# Binding a DUF433 domain with a helical minibinder

A phenylalanine near the end of the target's last helix offered a broad aromatic surface, with a charged arginine immediately beside it. The target was a DUF433 domain-containing protein from an unclassified Aureimonas, possibly one domain of a longer chain, and the binder had 86 residues. All structures and all gains or losses in binding came from computation, and no experiment checked them.

Target sequence: MEENDLFERKIDDLGGLPVFKGTEVPVSALFENLIAGRTILDIAEEFPSVGLERARATLRLASLRIAERFHAR

Starting binder: MKTPQQRMLERIKRKAEEFERLMDRGDRESAERAMREAVDAIKSEVSDPEDRADFFLYAIILFNLAADRVAERARRRRGGGGRRRR

In the starting model, binder Q5, L9, D51, D54 and F55 surrounded that phenylalanine, target F70. The binder's third helix ran on across the target, laying L57, Y58, I60, I61, N64 and L65 against a largely nonpolar surface and ending with D68 and E72 at target R56. Each step was compared with the reference, the best design up to that point. All changes refer to binder residues.

## Step 1: N64Y + E72Q

N64Y + E72Q was predicted to be severely damaging. Binder N64 had rested against target L34, and E72 had formed a salt bridge with target R56. Tyrosine added a bulky ring and glutamine removed a charge, but the variant had no reliable pose, so neither its contacts nor the responsible change could be identified.

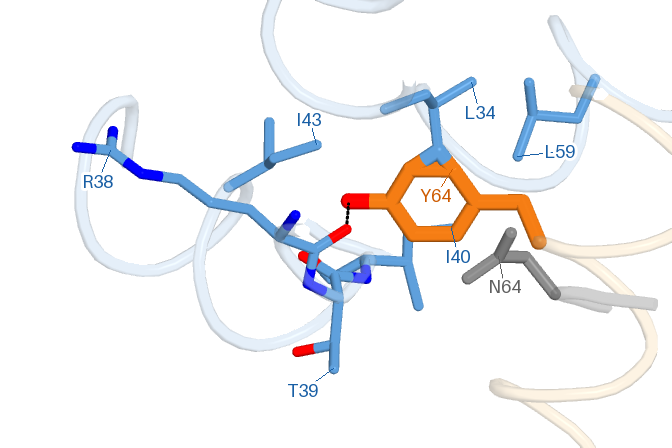
N64Y near target L34, I40 and L59, with the old side chain in gray, the new one in orange and target residues in blue. Throughout, dashed lines are the polar contacts of just the one model drawn; a bond that most other predictions lack is treated as absent in the text.

## Step 2: E50D + I60A

With E50D + I60A, computed binding went down sharply. On the third helix, E50 had only grazed target R69, whereas I60 had packed against target L34. No dependable complex emerged. Alanine's methyl group may have been too short to cover the leucine, although the changes were not tested separately.

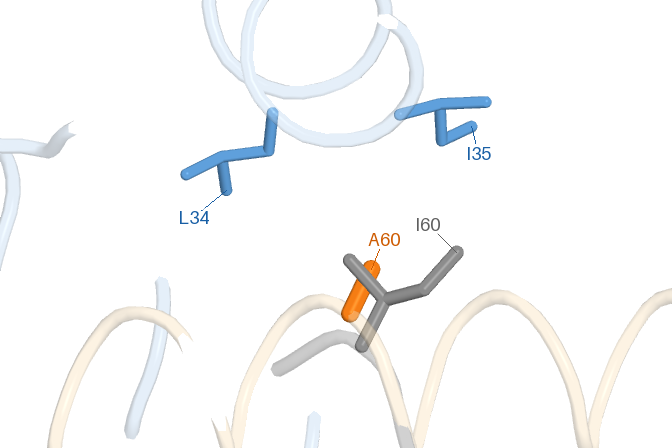
I60A beside target L34 and I35.

## Step 3: M1I + N64F

M1I + N64F was expected to reduce affinity greatly. The binder's terminal M1 had no lasting contact with the target, which made the replacement of N64 the likelier cause. Phenylalanine would suit target L34 chemically, but its ring may not have fitted. The modelled pose was too uncertain to tell.

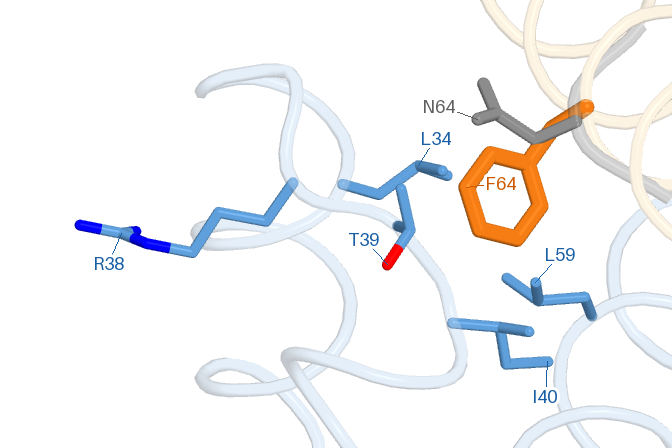
N64F among target L34, R38, T39, I40 and L59.

## Step 4: L9A + R69E

L9A + R69E was expected to hurt. On the first helix, L9 had packed against target A67 and F70, while alanine only brushed F70. Binder Q6 also lost its hydrogen bond to the F70 backbone. There were gains: binder position 69, previously out of contact, formed a salt bridge with target R60, and binder Y58 reached target A67. These apparently did not make up for the looser packing around the ring.

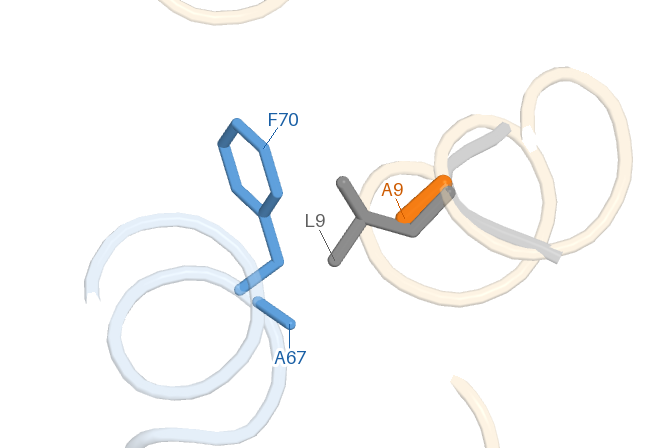
L9A next to target A67 and F70.

## Step 5: M1Q + N64W

Computed binding fell steeply for M1Q + N64W, and the binder could not be placed with confidence. Position 1 had been out of contact, so suspicion again fell on position 64, where the largest aromatic side chain replaced a small amide lying against target L34.

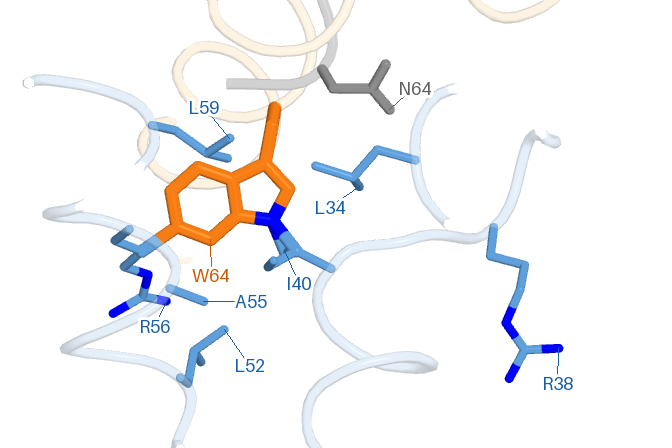
N64W with nearby target residues including L34, I40, R56 and L59.

## Step 6: K2Y + E50D

K2Y + E50D was predicted to be tolerated, with essentially no change, and the reference stayed. Neither lysine nor tyrosine at position 2 engaged the target, and the shorter D50 gave up only a marginal touch on target R69. This suggested that I60A had caused the loss in step 2.

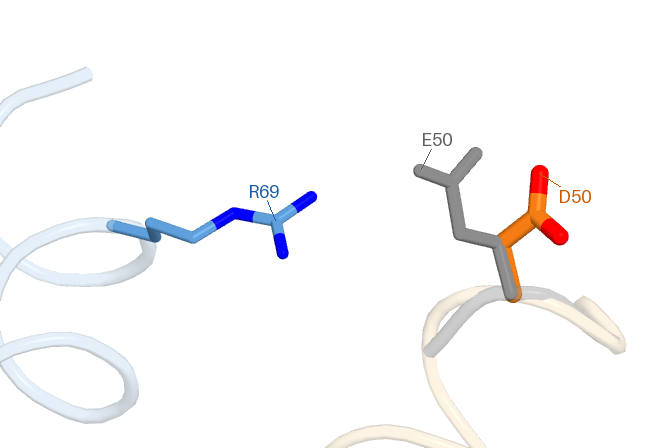
E50D near target R69.

## Step 7: L9G + Y58F

L9G + Y58F was expected to hurt badly. Binder L9 had covered target A67 and F70, and Y58 had lain against target S63 and I66. Glycine removes the side chain and tends to destabilize helices, while phenylalanine keeps the ring but lacks the hydroxyl. With no trustworthy pose, the cost of each remained unknown.

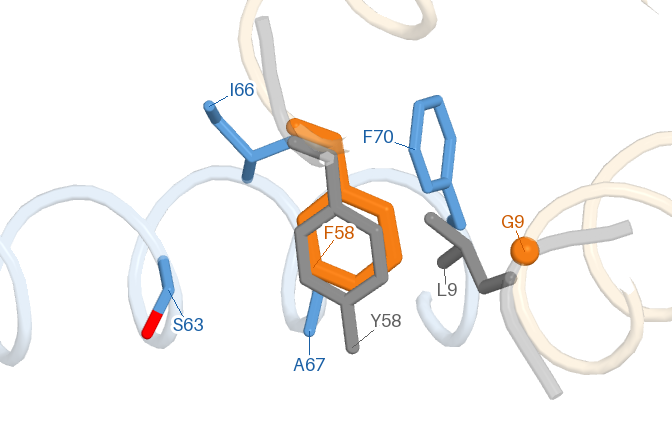
Y58F and L9G with target S63, I66, A67 and F70.

## Step 8: L9S + L65R

For L9S + L65R, the prediction was a large drop in affinity, and no convincing pose was found. Serine put a small polar group where leucine had met target A67 and F70. Binder L65 had packed on target L59 and R60, so arginine there would bring like charges together. Either could have been responsible.

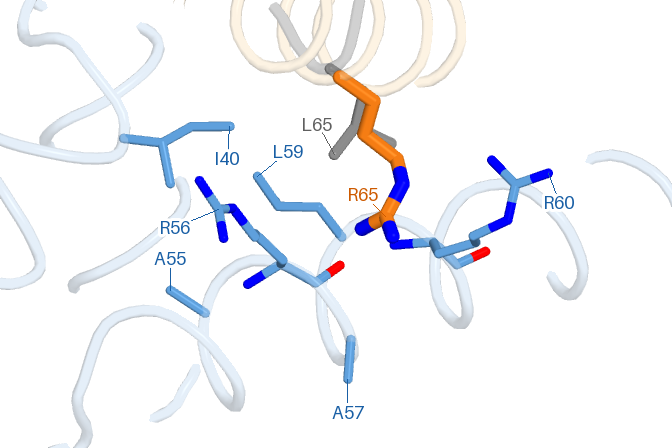
L65R, with the variant laid onto the earlier design's pose, near target I40, R56, L59 and R60.

## Step 9: L57I + N64W

L57I + N64W was predicted to be highly damaging. Binder L57 had packed against target I66, and isoleucine kept its greasy character while moving the branch toward the backbone. Tryptophan by target L34 was the more drastic change and, as in step 5, came with an unresolved binding mode.

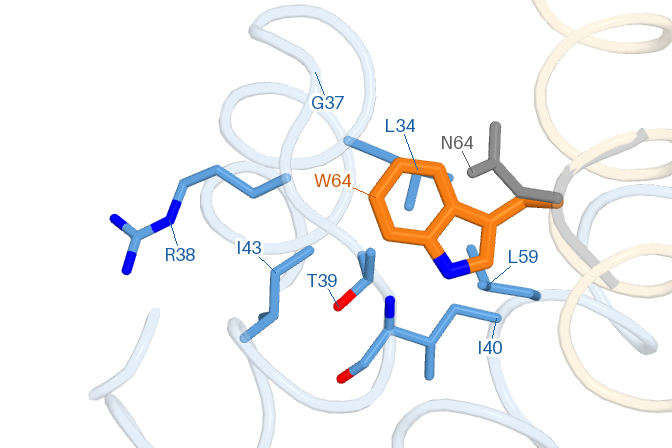
N64W, overlaid on the earlier design's pose, with target residues including L34, I40, I43 and L59.

## Step 10: E50W + F55W

E50W + F55W sent computed binding far down. E50 had sat at the edge of the interface by target R69, while F55 had packed directly on target F70. A larger ring at 55 might have disrupted that fit, but the complex was too poorly defined to exclude an effect of W50.

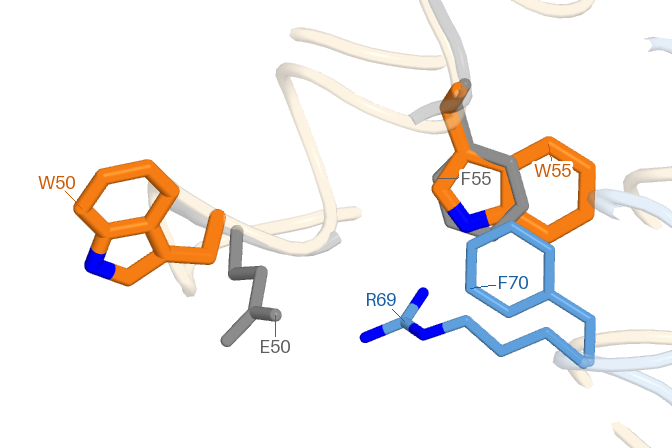
F55W and E50W beside target R69 and F70.

## Step 11: A38I + E72D

A38I + E72D was expected to enhance affinity, and the variant became the reference. Position 38, on the second helix, made no steady target contact before or after. The shorter D72 lost the salt bridge to target R56 and kept only a faint contact. These contacts did not explain the gain, though isoleucine might have improved the binder's own packing.

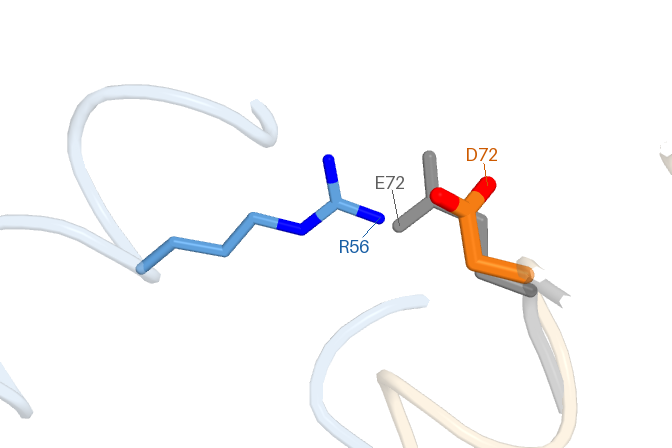
E72D near target R56.

## Step 12: N64V + L65M

N64V + L65M was predicted to reduce affinity markedly and gave no credible pose. In the new reference, binder N64 touched target L34 and I40, and L65 lay on target L59 and R60. Valine is small, so aromatic bulk could not be the explanation here. The loss of a polar group at 64, or the more flexible methionine at 65, may have mattered.

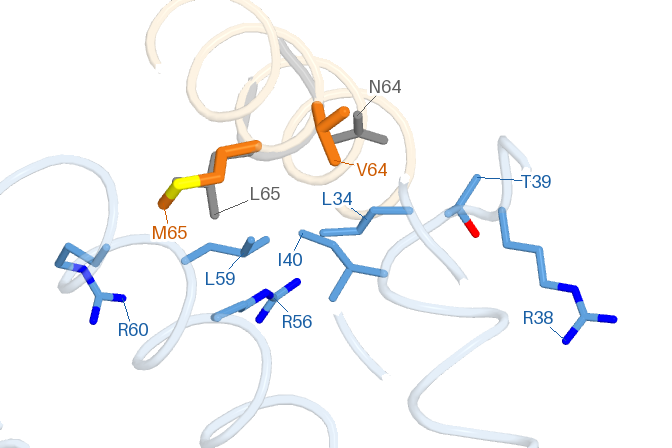
L65M and N64V among target residues including L34, I40, L59 and R60.

## Step 13: K13Q + E50R

Computed binding held about level with K13Q + E50R, and neither change was kept. Position 13, on the first helix, stayed clear of the target. In this reference E50 formed a salt bridge with target R69; arginine still packed there but put like charges close together. That the reversal was tolerated suggested this peripheral bridge contributed little.

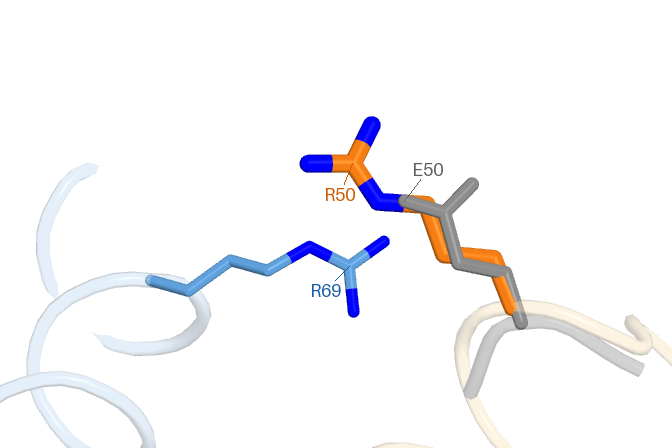
E50R beside target R69.

## Step 14: E50D + N64W

E50D + N64W was expected to hurt severely, and its pose was unreliable. The changes altered the binder's salt bridge to target R69 and its packing on target L34 and I40. Since position 50 had accepted both aspartate and arginine, the tryptophan was the probable cause.

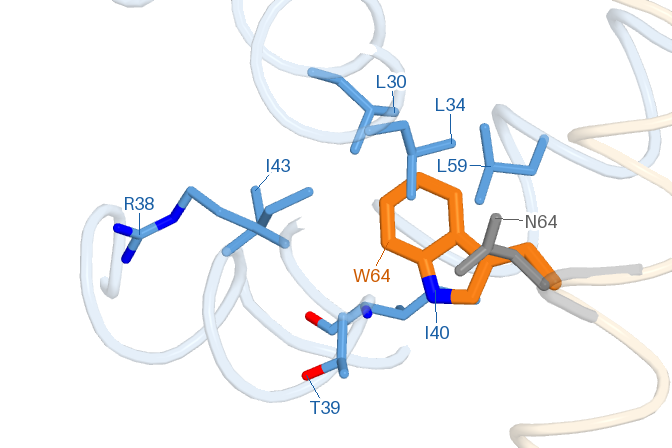
N64W, superimposed on the earlier design's pose, near target residues including L30, L34, I40 and L59.

## Step 15: Q5P + E50R

Q5P + E50R was predicted to be advantageous, and both changes were carried forward. Proline packed on target F70, as glutamine had, while R50 lost the salt bridge and scarcely reached target R69. Given the neutral result in step 13, proline seemed the likelier contributor. Its rigid, nonpolar ring can suit both the start of a helix and an aromatic neighbour.

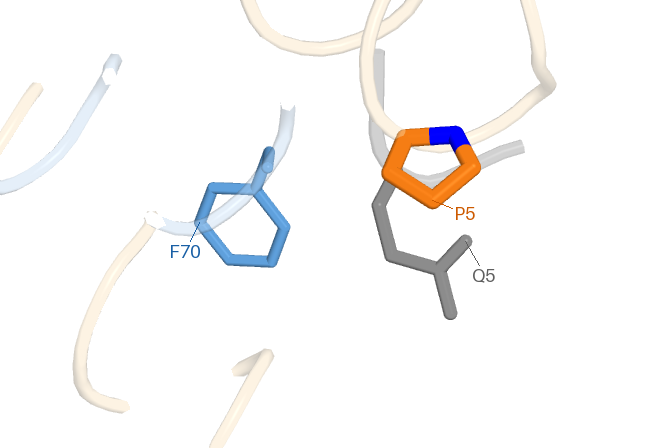
Q5P against target F70.

## Step 16: I60K + N64T

With I60K + N64T, computed binding went up, and the pair entered the reference. K60 kept isoleucine's contact with target L34, plausibly through the hydrocarbon stretch that alanine lacks. N64 had touched only L34 in the preceding reference, whereas T64 packed on target L34 and I40, and binder L65 lost its own contact with I40. Threonine resembles valine in shape but keeps a polar group, which may have suited this spot. Neither change could be credited alone.

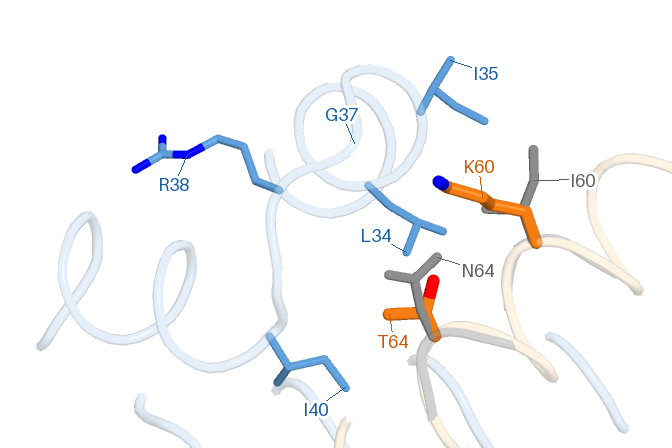
N64T and I60K with target L34, I35, G37, R38 and I40.

## The final design

The best design came from step 16 and carried Q5P + A38I + E50R + I60K + N64T + E72D. Its interface was modelled with confidence, and its predicted binding was far better than that of the start.

Final binder: MKTPPQRMLERIKRKAEEFERLMDRGDRESAERAMREIVDAIKSEVSDPRDRADFFLYAKILFTLAADRVADRARRRRGGGGRRRR

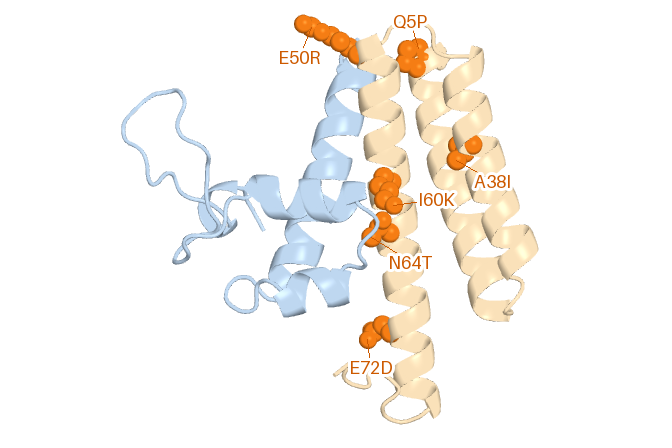
The final complex, with the target in pale blue, the binder in pale orange and side chains that differ from the start as orange spheres.

## What the target wanted

The predictions favored enclosing target F70 with binder P5, L9 and F55, together with D51 and D54. Along the third helix, they favored nonpolar packing by L57 and Y58 on target I66, I61 on target L59 and A62, and L65 on target L59 and R60. Near target L34 and I40, the preferred combination was a side chain with substantial hydrocarbon at binder position 60 and a small polar one, threonine, at 64.

Binder D51, D54 and D68 paired with target R73, R69 and R56 in the final model, although these acids, like I61, were never varied. The salt bridges from binder positions 50 and 72 appeared dispensable. With the caution that every change came in a pair, the predictions argued against shrinking binder L9, placing alanine at 60, replacing F55 or L65 without further evidence, and, most consistently, putting an aromatic ring at 64.